# Nanobody interface review: HicB-like antitoxin

The target is HicB-like antitoxin of toxin-antitoxin system domain-containing protein.

Target sequence: MFIPAALHKDEHSAYGVTIPDLPGCFSCGDTVEEAVANARSAAYMHIDGMIEDGGFKNLAVSSIADLSQEPDYHGATWVMIEIDPAKISRQQIRFNVSWPQYLLDRVDEYTSANHETRSGFLAKAALLTMNQA

Starting nanobody, numbered sequentially along the chain: QVQLQESGGGLVQAGGSLRLSCTASGRTSSIAAMGWFRQAPGKEREFVATVILFAPYTDYADSVKGRFTISRDNAKNTVYLQMNSLKPEDTAVYYCAAGPGYFGGGRFLEFYWGQGTQVTVSS

The two are predicted to dock like this:
Amino acid sequence: MFIPAALHKDEHSAYGVTIPDLPGCFSCGDTVEEAVANARSAAYMHIDGMIEDGGFKNLAVSSIADLSQEPDYHGATWVMIEIDPAKISRQQIRFNVSWPQYLLDRVDEYTSANHETRSGFLAKAALLTMNQA
Amino acid sequence: QVQLQESGGGLVQAGGSLRLSCTASGRTSSIAAMGWFRQAPGKEREFVATVILFAPYTDYADSVKGRFTISRDNAKNTVYLQMNSLKPEDTAVYYCAAGPGYFGGGRFLEFYWGQGTQVTVSS
């Protein structure tokens, strides 16, 4: 499925992206490509958070024609971000990993310090890595 | 490579106010969000507030809503945390955070951290 994203250039940032159908989801980048890749990663993380919180029902998709009439989006360039519905299926799948103890200890220190869980950290790292490719 | 410098921490009596500042330097054009986290002794770092640098969006932890206000001055690459009606429970090291993406509830796509500033609220 595809969701609309507003791309804009601020004098104090490179490129900023707002996703109107995901309130609270934002990204930026030095290039359009980087900003959109970051937006796609942030969108998946936002949807995962909504599912975990139990508030997610269905992703409603607004039309660009309607959104472009709103003053907040004046001057925005619109792009469509592809979201894979299979990756939105929210039954939690448990799997096992085997890591050196020192790596697990470092991850636990990082996640504790950064308001994250092991599962959230791994998901974020995977999405970031796949979007850089 | 983004560097964050906090200031404005200190000792204050309960019911008092403090204003924290955080100035970003380096590759600041790649920051979508800046915000504040805090860590009390023996506790995990917790979200306080976030502001988006290119949109009129702010986010607050429930524990600080109505008492704390986050604001920004993009010309100075600076965000502020106005902390009012301070309680002893607000005592913590306050960390500035920034990142290239935000997805709600104090969750950033990537974190850049400041060194922290101590806030102590005496009873």
């Amino acid at each position: 499925m595809f969701i609309p994203a507003a791309l804009h250039k601020d004098e104090h940032s490179a490129y900023g992206v707002t996703i109107p159908d995901l309130p609270g989801c934002f990204s930026c980048g030095d290039t359009v490509e980087e900003a959109v890749a970051n937006a796609r990663s942030a969108a998946y993380m936002h949807i995962d958070g909504m599912i975990e919180d139990g508030g997610f029902k269905n992703l409603a998709v607004s039309s660009i024609a309607d959104l472009s009439q709103e003053p907040d989006y004046h001057g925005a360039t619109w792009v469509m971000i592809e979201i894979d519905p299979a990756k939105i299926s929210r039954q939690q799948i448990r799997f096992n990993v085997s890591w050196p103890q020192y790596l697990l200890d470092r991850v636990d220190e990082y996640t504790s310090a950064n308001h994250e869980t092991r599962s959230g950290f791994l998901a974020k790292a995977a999405l970031l890595t796949m979007n850089q490719a | 490579q983004v560097q964050l410098q906090e200031s404005g921490g200190g000792l204050v009596q309960a019911g008092g106010s403090l204003r924290l500042s955080c100035t970003a330097s380096g590759r600041t054009s790649s920051i979508a969000a800046m915000g504040w986290f805090r860590q009390a002794p023996g506790k995990e770092r917790e979200f306080v507030a976030t502001v988006i640098l290119f949109a009129p969006y702010t986010d607050y932890a429930d524990s600080v809503k109505g008492r704390f206000t986050i604001s920004r001055d993009n010309a100075k690459n600076t965000v502020y945390l106005q902390m009012n009606s301070l309680k002893p429970e607000d005592t913590a090291v306050y960390y500035c955070a920034a990142g290239p993406g935000y997805f709600g509830g104090g969750r950033f796509l990537e974190f850049y951290w400041g060194q922290g500033t101590q806030v102590t609220v005496s009873s």

Every structure and outcome here comes from computation, and no affinity has been measured.

## CDR1 and CDR2 against the target's strands

The first candidate changes the nanobody's phenylalanine 54 to lysine, in CDR2, and is predicted to bind far worse than the starting design. The ring lies against the target's strand residues His8, Gly16, Val17, Phe26 and Ser27. Lysine trades this packing for a salt bridge with target Asp10, apparently a poor substitute for covering that surface.

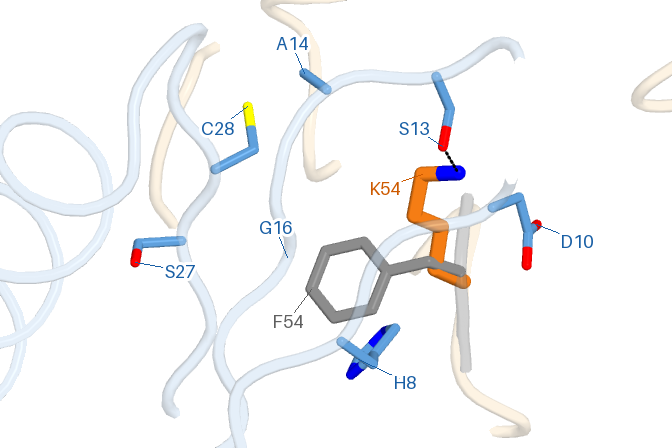
Phenylalanine 54 to lysine near target His8 and Asp10, with the old side chain gray, the new one orange and target residues blue. Here and below, any dashes link polar atoms that lie close in one sampled model; the text counts only contacts that most of the models share.

Mutating alanine 32 to leucine, in CDR1, sends computed binding sharply down. Alanine sits against target Ser27 and Cys28, where there may be no room for a larger side chain. The mutant cannot be placed reliably on the target, so crowding remains an inference.

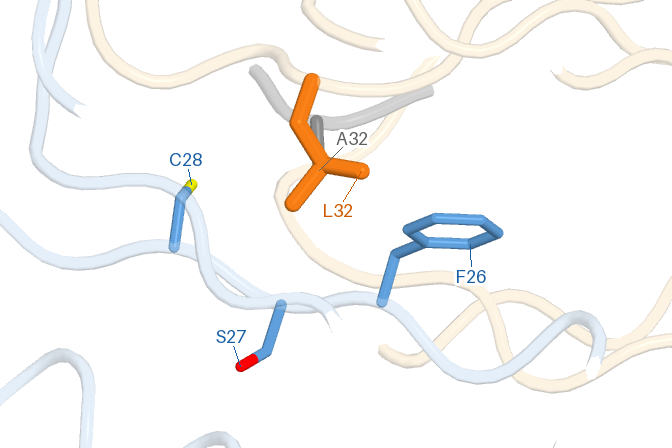
Alanine 32 to leucine beside target Phe26, Ser27 and Cys28.

With phenylalanine 54 to leucine, predicted affinity is lower. Leucine rests on target Asp10 and gives up the ring's packing across the strands, suggesting that hydrophobicity alone is insufficient here.

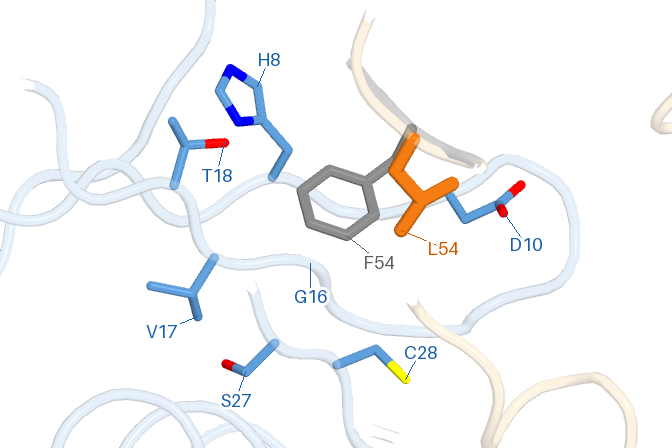
Phenylalanine 54 to leucine near target His8, Asp10 and Gly16.

Combining tyrosine 57 to asparagine in CDR2 with glycine 101 to proline and phenylalanine 108 to tyrosine in CDR3 is predicted to be very damaging. Tyr57 originally covers target Gly24 and Phe26, while the other two only graze the target. No dependable bound arrangement emerges. Lost aromatic packing or a proline-constrained backbone could be responsible, but neither is tested alone.

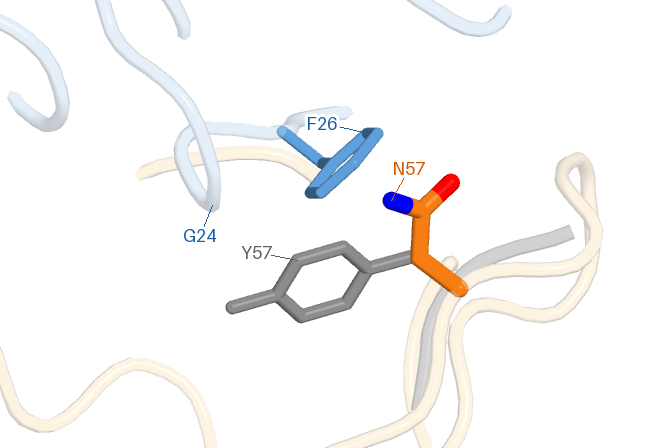
Tyrosine 57 to asparagine, overlaid on the earlier design's pose, beside target Gly24 and Phe26.

Changing serine 29 to asparagine, in CDR1, leaves predicted affinity about the same. Serine touches target Ser13 and hydrogen-bonds to Asp30, whereas asparagine makes only glancing contact, so those interactions seem dispensable. The starting design remains the current lead.

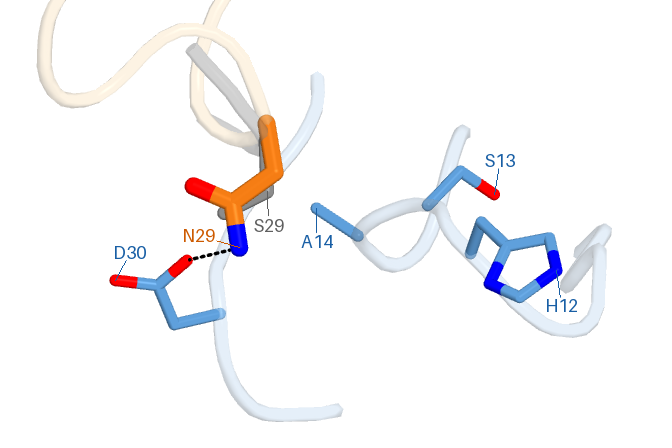
Serine 29 to asparagine near target Ser13, Ala14 and Asp30.

Mutating alanine 55 to phenylalanine, in CDR2, is predicted to boost binding. Alanine reaches only target Phe26, but the ring also meets His8, Thr18 and the loop residues Asp72 and Tyr73. Covering more of this aromatic-rich patch probably explains the gain, although framework Arg45 also acquires a backbone hydrogen bond with target His115. This candidate becomes the current lead.

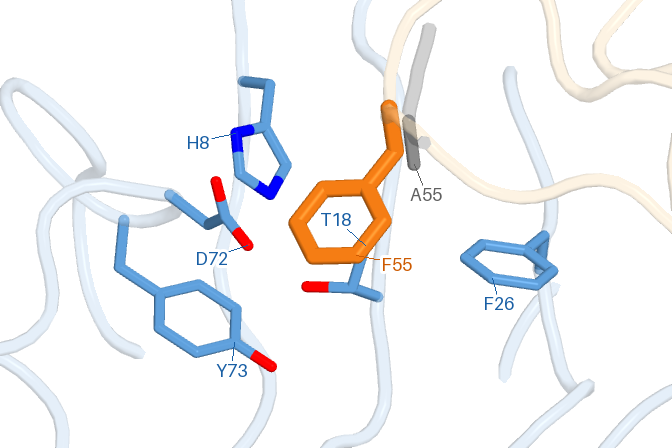
Alanine 55 to phenylalanine among target His8, Thr18, Phe26, Asp72 and Tyr73.

## CDR3 between strand and helix

The candidate carrying tyrosine 102 to tryptophan is predicted to bind worse. It keeps the main-chain hydrogen bond with target Phe26 and adds packing on that residue. Elsewhere, the nanobody's framework loses its contacts with target His115, and its Phe54 no longer rests on target Ser27. The larger ring may disturb the overall fit, but the contacts give no clear cause.

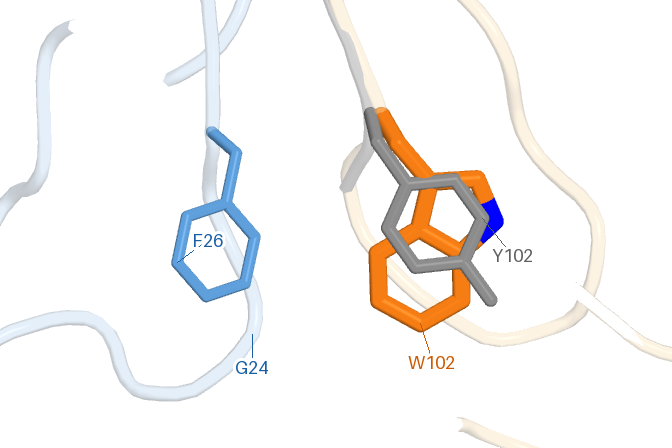
Tyrosine 102 to tryptophan beside target Gly24 and Phe26.

On changing glycine 104 to tyrosine, computed binding goes up. Glycine offers a main-chain hydrogen bond with target Gly24. Tyrosine instead lies along the target helix at His46, Gly49, Met50 and Asp53, with a backbone hydrogen bond to His46 and a hydrogen bond to Asp53. A ring tipped with a hydroxyl plausibly suits the space over Gly49 and the acid beyond it. Despite lost framework contacts with target Asn114 and His115, Tyr104 joins Phe55 in the current lead.

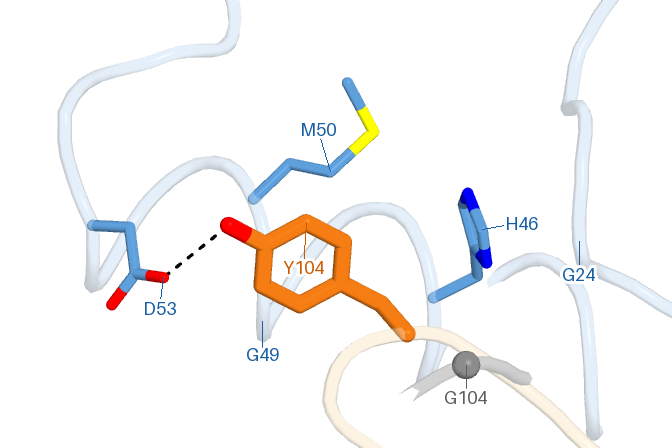
Glycine 104 to tyrosine with target Gly24, His46, Gly49, Met50 and Asp53.

Together, isoleucine 31 to valine in CDR1, glycine 101 to arginine and tyrosine 102 to isoleucine are predicted to diminish binding. Position 31 still only brushes target Cys28, and Ile102 keeps the main-chain bond with target Phe26. Arg101 reaches target Ser27, Asn38 and Ala42 and hydrogen-bonds to Ser41, while the nanobody's Phe103 and Leu109 lose their packing on those same helix residues. Arginine may be displacing useful neighbours, though its effect is not isolated.

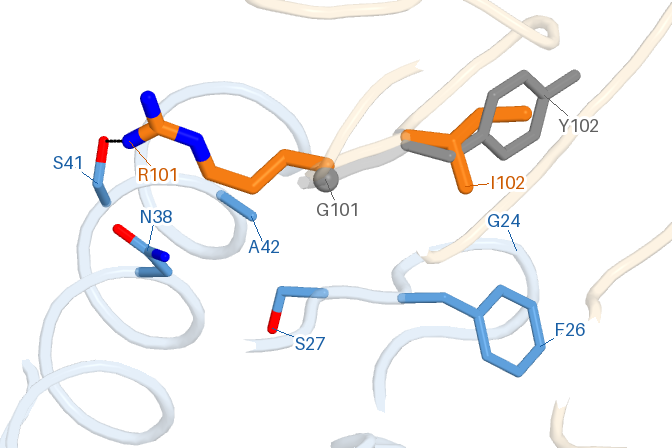
Glycine 101 to arginine and tyrosine 102 to isoleucine near target Phe26, Asn38, Ser41 and Ala42.

## The strand face, the helix face and the CDR1 rim

Back in CDR2, phenylalanine 54 to tryptophan lowers predicted affinity. Tryptophan retains packing on target His8, Gly16, Val17, Thr18 and Phe26 but loses Ser27. Taken with the lysine and leucine results, this suggests a site matched to phenylalanine's size and shape.

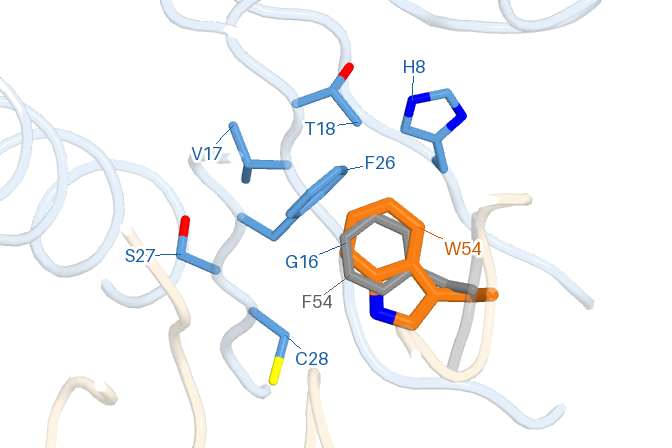
Phenylalanine 54 to tryptophan among target His8, Thr18, Phe26 and Ser27.

In CDR3, tyrosine 104 to aspartate is predicted to be highly damaging. The main-chain bond with target Gly24 returns, but the packing and hydrogen bonds on the helix disappear. A short carboxylate cannot cover the same surface and may be repelled by target Asp53.

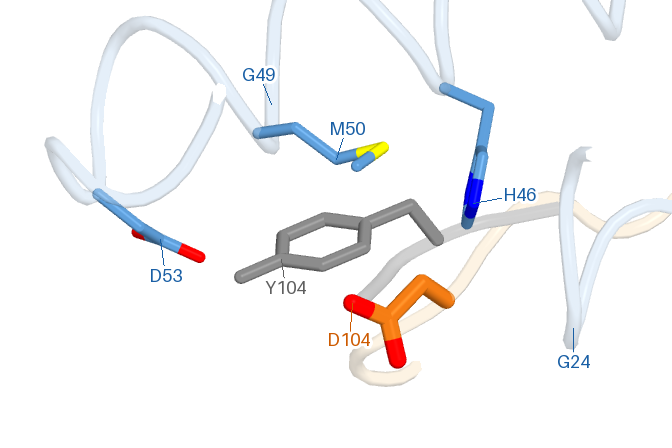
Tyrosine 104 to aspartate near target Gly24, His46 and Asp53.

The CDR1 mutation arginine 27 to asparagine is predicted to be tolerated, with essentially no change. The salt bridge with target Asp30 goes, and asparagine finds no lasting partner. That ion pair seems to contribute little, as is common where water competes for the charges. The current lead keeps Arg27.

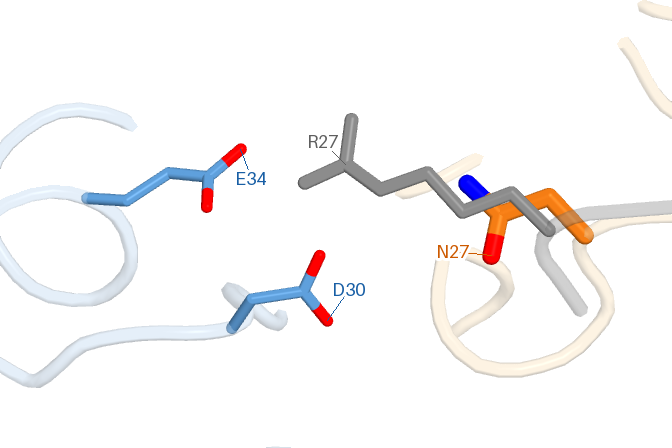
Arginine 27 to asparagine near target Asp30 and Glu34.

A CDR3 candidate combining proline 100 to glutamine, tyrosine 104 to lysine and tyrosine 112 to methionine is predicted to bind much worse. Gln100 loses the main-chain bond with target Cys28, and Lys104 fails to engage the helix despite a charge complementary to target Asp53. Position 112 has no stable contact before or after. The losses at 100 and 104 are both plausible causes and cannot be separated.

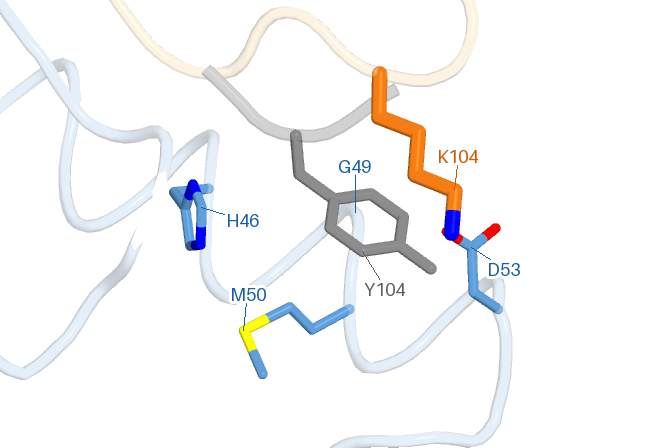
Tyrosine 104 to lysine beside target His46, Gly49, Met50 and Asp53.

After serine 30 to glycine, in CDR1, computed binding holds steady. Serine only skims target Cys28 and Asp30, and glycine still skims Cys28, so there is apparently little to lose. The mutation is not carried forward.

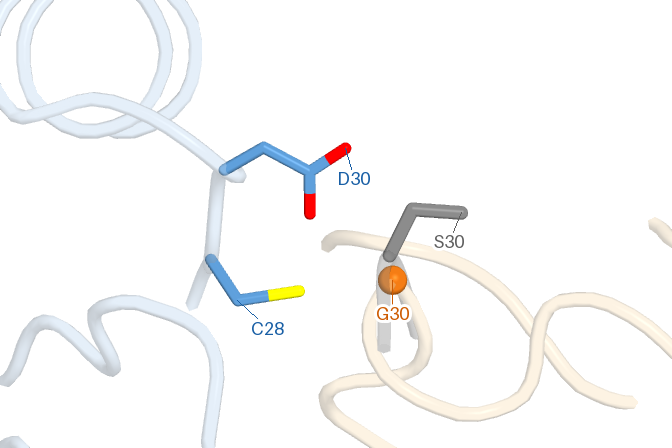
Serine 30 to glycine near target Cys28 and Asp30.

## CDR2 and CDR3 across the site

Changing phenylalanine 54 to histidine, phenylalanine 55 to glycine and tyrosine 104 to serine makes predicted affinity far lower. His54 keeps only faint contact, Gly55 and Ser104 have none that persists, and the nanobody shifts on the target. Its Arg107 gains a salt bridge with target Asp53, which seemingly cannot make up for the combined loss of aromatic packing on strands and helix.

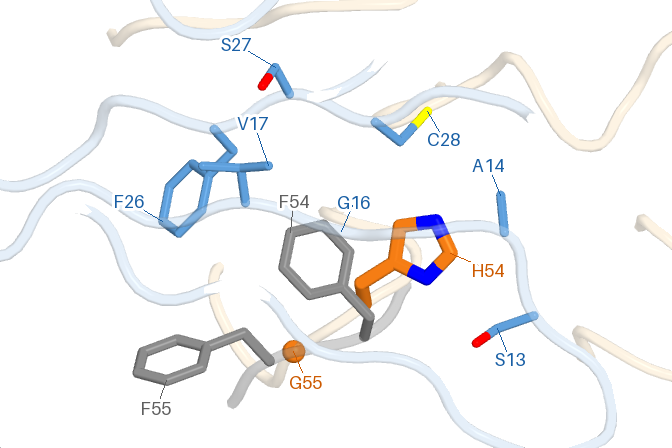
Phenylalanine 54 to histidine and phenylalanine 55 to glycine near target Gly16, Phe26 and Cys28.

Mutating tyrosine 104 to glutamate is predicted to diminish binding greatly. As with aspartate, the helix contacts give way to a main-chain bond with target Gly24, and here the nanobody's Phe103 also loses target Ala42. Extra length does not appear to make an acid suitable for this position.

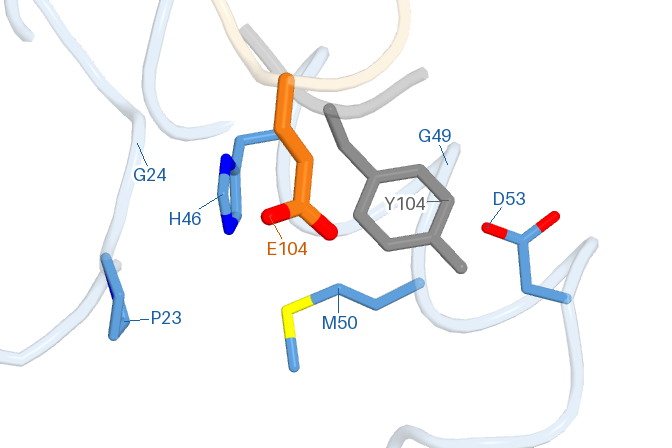
Tyrosine 104 to glutamate near target Gly24, His46, Met50 and Asp53.

The CDR3 combination of proline 100 to valine, arginine 107 to glycine and phenylalanine 111 to aspartate is predicted to be advantageous. Val100 preserves the main-chain bond with target Cys28. Gly107 gives up arginine's slight contact with target Gly49 and Glu52, and position 111 has no persistent contact in either form. Elsewhere, the nanobody's Ser30 gains packing on target Gly29 and its Phe54 on target Cys28. The loops may settle more closely, but these contacts neither fully explain the gain nor single out a mutation. All three enter the current lead.

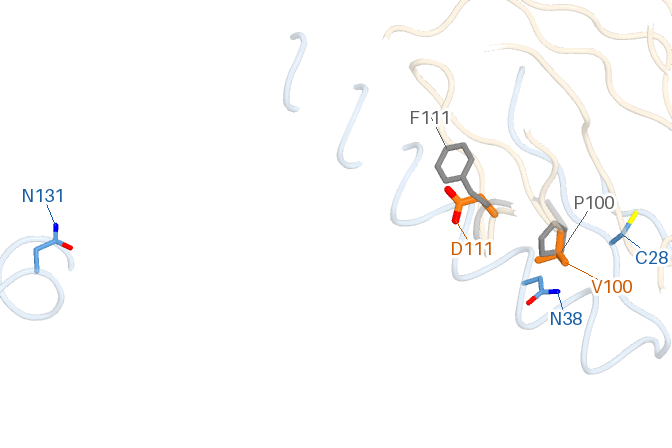
Proline 100 to valine and phenylalanine 111 to aspartate with target Cys28, Asn38 and Asn131.

## The whole interface

This last candidate is the best overall, carrying Phe55, Val100, Tyr104, Gly107 and Asp111. It is predicted to bind far better than the starting nanobody, and its interface is modelled with confidence.

Final sequence: QVQLQESGGGLVQAGGSLRLSCTASGRTSSIAAMGWFRQAPGKEREFVATVILFFPYTDYADSVKGRFTISRDNAKNTVYLQMNSLKPEDTAVYYCAAGVGYFYGGGFLEDYWGQGTQVTVSS

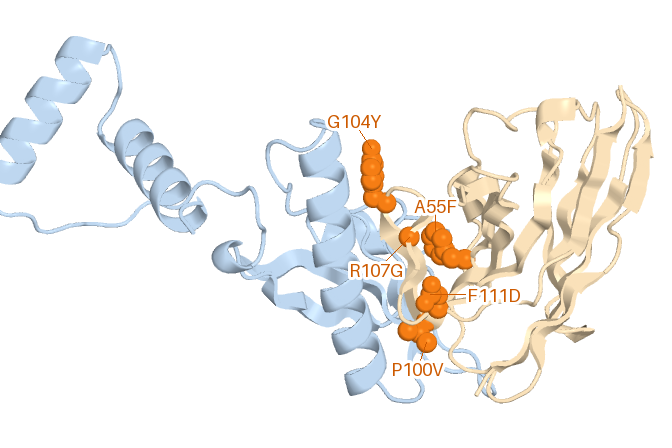
The final complex, with the target pale blue, the nanobody pale orange and side chains that differ from the start as orange spheres.

The predictions favor aromatic coverage of both the target's strands and its helix. On the strands, that means phenylalanine at nanobody positions 54 and 55, with Ile52 and Tyr57 also gathered around target Phe26. On the helix, it means tyrosine at 104 reaching target Asp53, accompanied by the nanobody's Phe103 and Leu109, which were never varied. Between these patches, positions 100 and 102 pair their main chains with target Cys28 and Phe26. Proline and valine both preserve that pairing at 100, and tyrosine is preferred to tryptophan at 102.

The predictions also favor keeping position 32 small, while the polar CDR1 residues at 27, 29 and 30 each tolerate the substitution tried. They argue against lysine, leucine or tryptophan at 54, against acids at 104, and against giving up aromatic packing in exchange for a salt bridge.